# Side-chain substitutions in a minibinder for a PepSY-like protein

A tryptophan on a β-strand, with leucine, valine and several lysines nearby, marks the site considered here. It belongs to a putative beta-lactamase-inhibitor-like PepSY-like domain-containing protein from Dyadobacter, the target of a 64-residue helical minibinder.

Target sequence: MKKIIFLAGSLFYSAMAFAQEIHKDEVPSIVLNNFKQKFPKAMDVEWELKNQLYKVEFEIGRKDHEAWINSTGGIVKHKQDITASELPGEVAASISKSYKGYRIDDVEKIESNKKFSYKVELKTLSKEQEVIFDQSGKLVETY

Starting binder sequence: QDEANLTPEERLFARMMRMMAQNGGQMTVQEALAQFSPEERDQLEAFMQDDDEMERYMRRMAAQ

Computed backbone of the complex, before any changes:
């Protein structure tokens, strides 16, 4: 039963996953204006539409950003690349304690549902691991 | 399966998938989304459009 539900969901998601790149002139004014107000320094802006949610990809200071904005201009989710030095101290401490010998290769700060989390890509010569911490340094997910 | 190990967004998506499956595949995504609050719909749509989240969810469910 679970495998049937999973397989149906996977096929359904694949059919839904087609994003349509759109021009900014096709973005509702409330969405575009709120985006510009929140991210006035955004560069290389690309818009996509799927159903009623606008996904925008952009750069600020050569760092990659993604945001999902609803039809009333509310930011539902925001992802941004950050440096390892920008991690909360508790997250950095958790990595040092639990992942000795790993280097931090990539860090993404995620804001969703008014909470922050940090996706961290960790590597050694032979291993790589992706982990997600909350801002208190508690492990949320690992892959 | 044990939903306690899923994130809140993953639990919400799993609930939507169960709702659609219980209707024999006759319920559309839009009809299923209408059963959720506006905030929940936003979370579901953002989850479904985030390839990283969806890939993690699918890997987690396949491993069970």

All structures and outcomes below are computed predictions, and none has been checked by experiment. Every substitution is in the binder, and each mutant is built from and compared with the working design, the best sequence so far.

## Mutant 1: p.Ala46Trp, p.Arg59Glu and p.Arg60Trp

Introducing these substitutions into the binder lowers its predicted affinity for the target. In the starting design, Ala46 in helix 3 rests against target Trp68. In helix 4, Arg59 grazes target Tyr143 and Arg60 forms a salt bridge with target Glu141.

The mutant cannot be placed reliably on the target, so its contacts are unknown. Crowding at position 46 and loss of the positive charge at 60 are both plausible causes. The starting design stays.

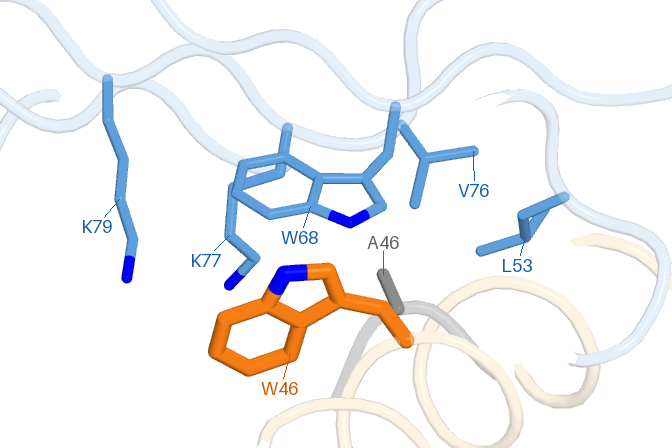
Binder p.Ala46Trp near target Leu53, Trp68 and Val76, with the old side chain gray, the new one orange and target residues blue. In every panel, a dashed line is a polar contact in that particular model; a bond that most other predictions lack is treated as absent in the text.

## Mutant 2: p.Ala46Met, p.Arg59Asp and p.Gln64Lys

This variant is predicted to leave the binder far less able to bind the target. It again combines a long side chain beside target Trp68 with a charge reversal at binder position 59, while the replaced Gln64 has no lasting target contact. No dependable binding geometry emerges to separate these effects, and all three substitutions are discarded.

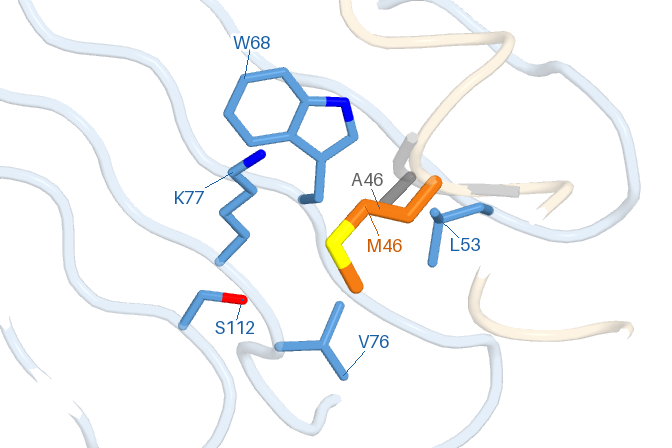
Binder p.Ala46Met with target Leu53, Trp68, Val76 and Lys77.

## Mutant 3: p.Ala46Pro

If p.Ala46Pro goes ahead, the working design is expected to remain much the better binder, so alanine stays. The mutant's placement is uncertain. Proline lacks the backbone NH that a helix uses for hydrogen bonding, and it probably distorts helix 3 where it meets target Trp68.

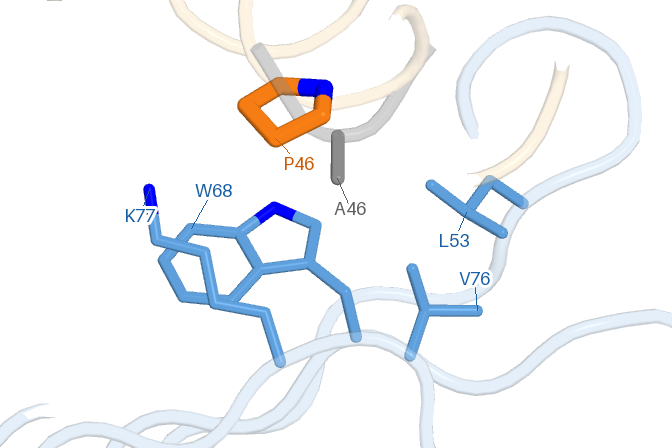
Binder p.Ala46Pro laid onto the earlier design's pose, beside target Leu53, Trp68, Val76 and Lys77.

## Mutant 4: p.Asp50Glu

As for p.Asp50Glu, the binder ends up binding worse in the prediction. Asp50, in the loop between helices 3 and 4, touches target Trp68 and forms salt bridges with target Lys77 and Lys79. Glutamate keeps the charge but adds a methylene group. The mutant yields no trustworthy pose, but the result suggests that reach matters here. Aspartate is retained.

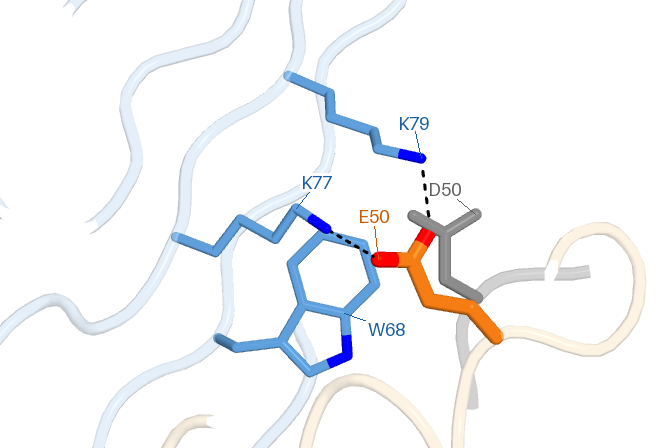
Binder p.Asp50Glu with target Trp68, Lys77 and Lys79.

## Mutant 5: p.Gln49Ile

The computed effect of p.Gln49Ile is unfavorable for binding. Gln49 in helix 3 lies against target Lys50 and Trp68, hydrogen-bonding to the lysine's backbone and to the tryptophan. The isoleucine side chain cannot make those bonds, and its β-branched shape may offer little in return, although the mutant's pose is too uncertain to tell. The working design is unchanged.

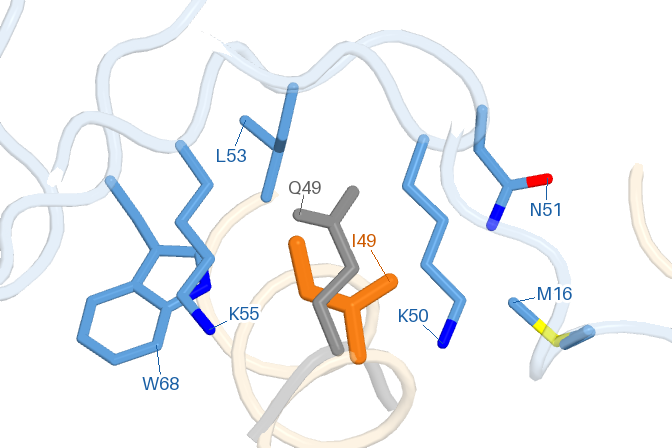
Binder p.Gln49Ile with target Lys50, Leu53, Lys55 and Trp68.

## Mutant 6: p.Gln49Phe

With p.Gln49Phe applied, binding to the target is predicted to be enhanced. Phenylalanine also gives up the glutamine's hydrogen bonds, but it keeps contact with target Lys50 and Trp68 and reaches target Ala19, Glu48, Leu49, Leu53 and Lys55. Elsewhere, binder Phe13 and Met16 meet target Phe12, and binder Gln30 hydrogen-bonds to target Asn51.

A broad, flat ring probably suits a pocket lined by tryptophan, leucine and the hydrocarbon stems of lysines, burying enough surface to repay the lost bonds. This mutant becomes the working design.

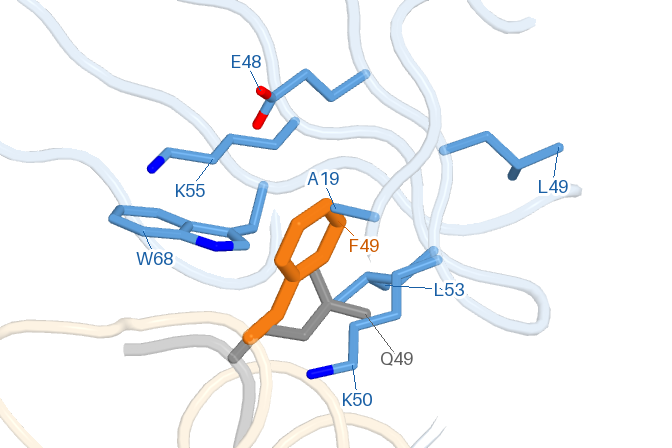
Binder p.Gln49Phe among target Ala19, Glu48, Leu49, Lys50, Leu53, Lys55 and Trp68.

## Mutant 7: p.Glu9Gln

Introducing p.Glu9Gln keeps the binder's predicted affinity about the same. Either residue at this helix 1 position only brushes target Ser112, which may be why removing the charge matters little. The pose shifts, trading some contacts with target Phe12 for others with target Leu11 and Ser14. The substitution is not carried forward.

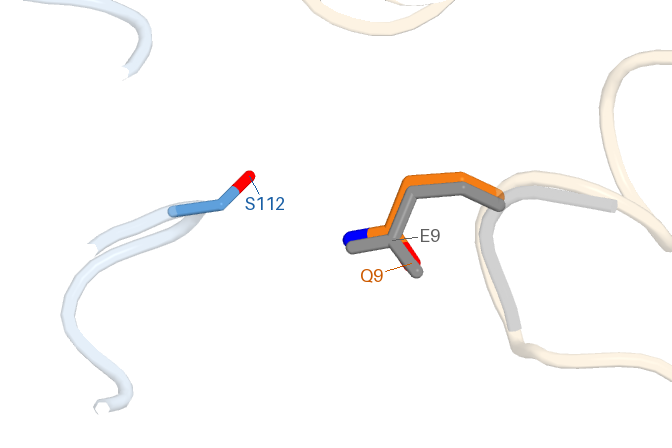
Binder p.Glu9Gln beside target Ser112.

## Mutant 8: p.Asp50Asn

The p.Asp50Asn variant is expected to leave the binder less able to bind the target. Asparagine still touches target Trp68, but this position's salt bridges to target Lys77 and Lys79 disappear. The binder shifts and helix 1 loses contacts with target Phe12, although binder Glu53 gains a bridge to target Lys79.

Asparagine preserves size and glutamate preserves charge, yet both fall short. Position 50 appears to need the two properties together, and Asp50 stays.

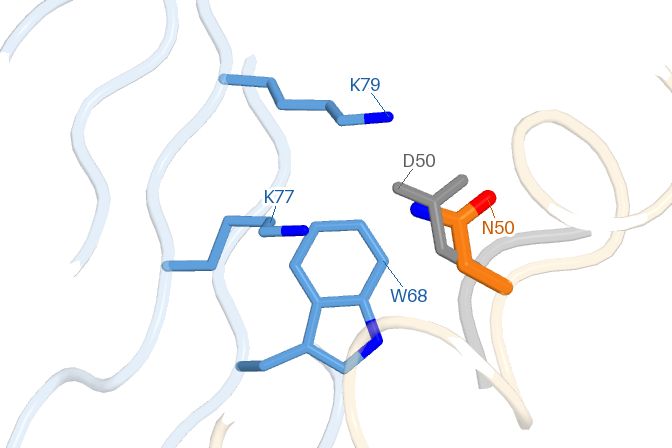
Binder p.Asp50Asn with target Trp68, Lys77 and Lys79.

## Mutant 9: p.Met54Phe

If p.Met54Phe goes ahead, the working design is predicted to be roughly matched as a binder. Met54 in helix 4 contacts target Tyr13, and the ring extends this to target Phe12 and Met16. However, binder Met58 loses target Ser10 and Tyr13, and binder Gln30 loses its hydrogen bond. Gains and losses may cancel, and methionine is kept.

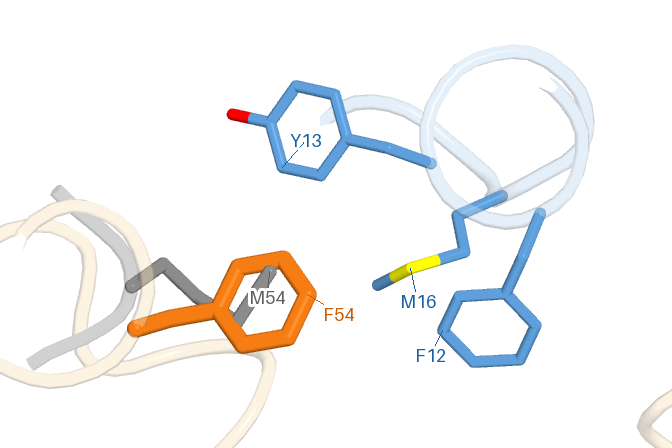
Binder p.Met54Phe with target Phe12, Tyr13 and Met16.

## Mutant 10: p.Phe49Glu, p.Glu53Asp and p.Arg60Met

With these three substitutions, the modelled binder ends up binding worse. Glu49 retains only target Lys50 and Trp68 from the ring's partners. In helix 4, Met60 keeps contact with target Tyr143 but loses the salt bridge to target Glu141, while Asp53 turns a marginal contact with target Lys77 into a bridge. That new ion pair seemingly cannot offset the combined losses, and the mutant is dropped.

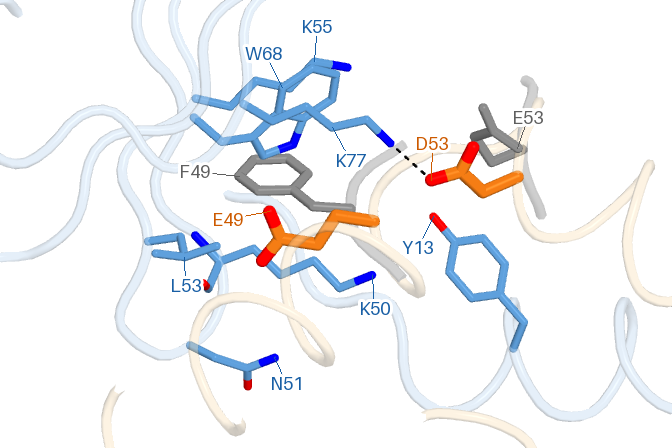
Binder p.Phe49Glu and p.Glu53Asp with target Lys50, Leu53, Trp68 and Lys77.

## Mutant 11: p.Thr7Ser, p.Phe49Gln and p.Met61Ala

The predicted effect of this combination is unfavorable for binding. Gln49 recovers its original hydrogen bonds but covers less of the pocket. Ser7, in a loop, loses threonine's contact with target Glu141, and Ala61 in helix 4 no longer reaches target Phe6. The result agrees with the earlier direct comparison of glutamine and phenylalanine, though the shorter side chains may contribute. None is kept.

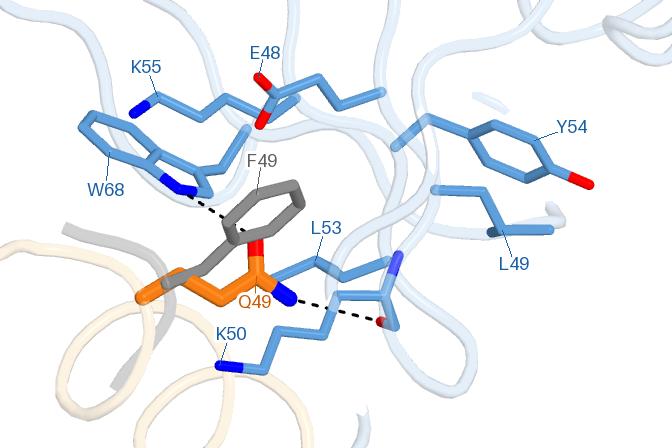
Binder p.Phe49Gln with target Lys50, Leu53, Lys55 and Trp68.

## Mutant 12: p.Glu39Met

With p.Glu39Met applied, binding is expected to be maintained. Both side chains, in helix 3, only skim target Asn113, so the hydrophobic replacement probably has little to bury itself against. Binder Met16 loses contact with target Phe12 at no evident cost. The working design keeps Glu39.

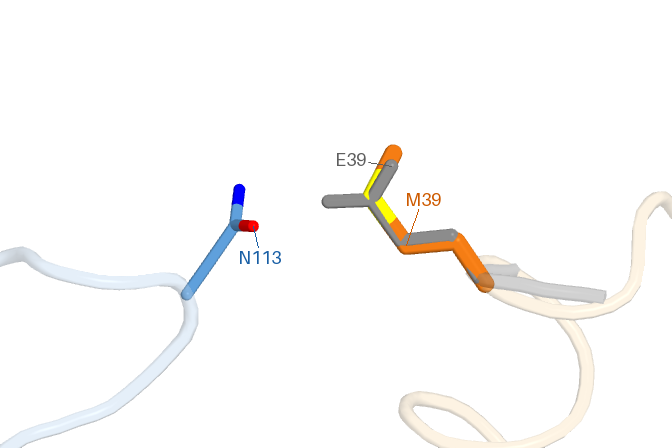
Binder p.Glu39Met beside target Asn113.

## Mutant 13: p.Asp42Glu, p.Ala46Val and p.Arg60Lys

Introducing these substitutions raises the binder's predicted affinity. Glu42 in helix 3 preserves the hydrogen bond to target Asn70 and the contact with target Val76. Val46 exchanges alanine's contact with target Trp68 for target Leu53, Val76 and Lys77. Lys60 keeps the salt bridge to target Glu141, without arginine's packing against that residue and target Tyr143.

The pose shifts, bringing helix 1 against target Leu11 and Ala15 while shedding some contacts with target Phe12. Compact valine may fill space that alanine leaves open, but its contribution is not isolated. All three substitutions enter the working design.

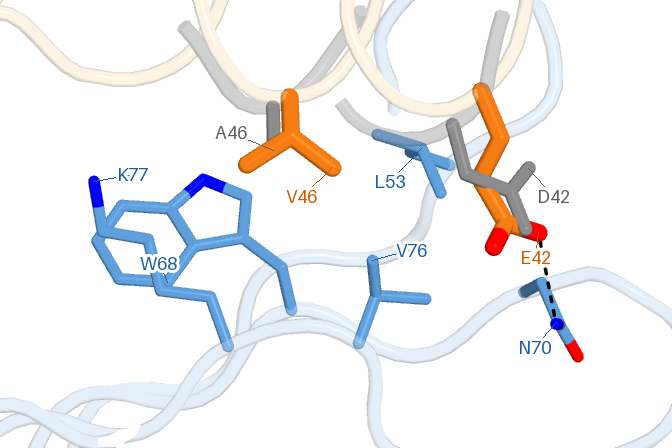
Binder p.Ala46Val and p.Asp42Glu with target Leu53, Trp68, Asn70, Val76 and Lys77.

## Mutant 14: p.Met48Glu, p.Phe49Met and p.Glu53Ala

This variant is predicted to leave the binder less able to bind the target. Met49 reaches most of the ring's partners but misses target Ala19. Glu48 in helix 3 loses methionine's contact with target Ala15 and its backbone hydrogen bond to target Lys50, while Ala53 cannot form the salt bridge to target Lys77. Any of these losses could matter, and the mutant is set aside.

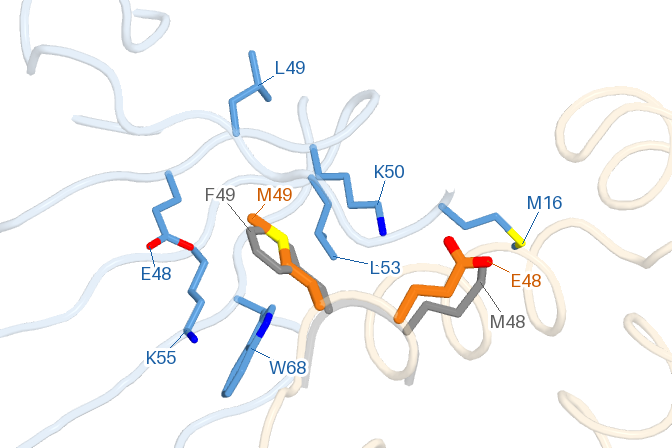
Binder p.Phe49Met and p.Met48Glu with target Met16, Lys50, Leu53 and Trp68.

## Mutant 15: p.Thr7Val, p.Ala21Val and p.Phe49Leu

If these substitutions go ahead, the working design is expected to remain the better binder, so it stands. Leu49 keeps target Lys50, Leu53, Lys55 and Trp68 but loses target Ala19, Glu48 and Leu49. Val7 makes only glancing contact with target Glu141, while Val21 in helix 1 settles against target Leu11. Binder Met48 also loses its backbone hydrogen bond. An underfilled pocket is a reasonable explanation, though leucine is not tested alone.

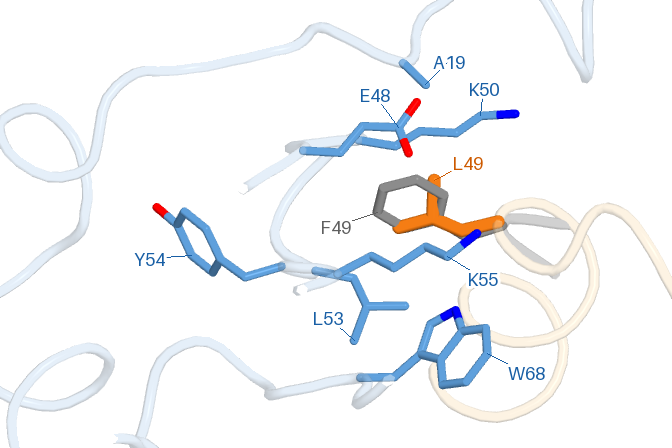
Binder p.Phe49Leu with target Ala19, Glu48, Lys50, Leu53 and Trp68.

## Mutant 16: p.Glu9Lys, p.Glu42Asp and p.Glu53Gln

With these substitutions applied, predicted binding is greatly reduced. Lys9 trades a hydrogen bond to target Asn113 for one to target Ser112 and brings positive charge near target Lys77. Gln53 replaces the salt bridge to that same lysine with a hydrogen bond. Asp42 still engages target Asn70 and Val76, but binder Phe49 loses its backbone hydrogen bond to target Trp68.

Added repulsion and weakened attraction around target Lys77 plausibly act together. The mutant is discarded.

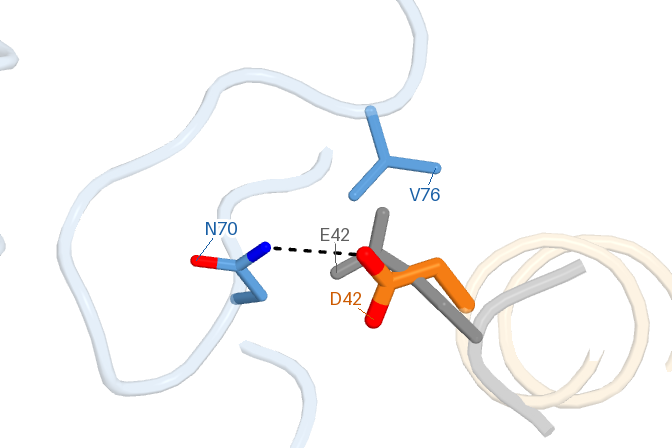
Binder p.Glu42Asp with target Asn70 and Val76.

## The resulting design

The best design overall is mutant 13, which carries p.Asp42Glu, p.Ala46Val, p.Gln49Phe and p.Arg60Lys. It is predicted to bind far better than the starting design, and its interface is modelled with confidence.

Final binder sequence: QDEANLTPEERLFARMMRMMAQNGGQMTVQEALAQFSPEEREQLEVFMFDDDEMERYMRKMAAQ

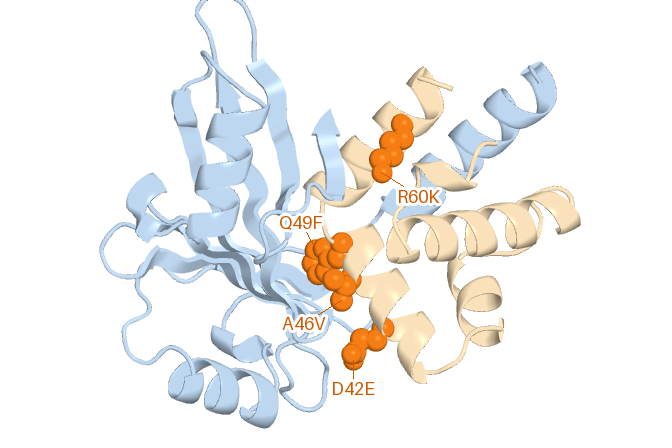
The whole final complex, with the target pale blue, the binder pale orange and side chains that differ from the start as orange spheres.

## What this target wants from a binder

The predictions favor phenylalanine at binder position 49, filling the pocket beside target Trp68, and aspartate at 50, pairing with target Lys77 and Lys79. Single substitutions support both choices. Evidence from combined substitutions favors a compact hydrophobic residue at 46, a hydrogen-bonding partner for target Asn70 at 42, an acid at 53, and a positive charge at 60 facing target Glu141. In the model, binder Asp52 also pairs with target Lys79 and Lys119, while binder Phe13, Met17, Met20 and Met54 help cover the target helix around Leu11 and Phe12.

The predictions disfavor proline at binder position 46, isoleucine at 49, and a longer or uncharged replacement at 50. Less certainly, because other substitutions accompany them, they argue against bulky residues at 46, other nonaromatic residues at 49, acids at 59 and a positive charge near target Lys77.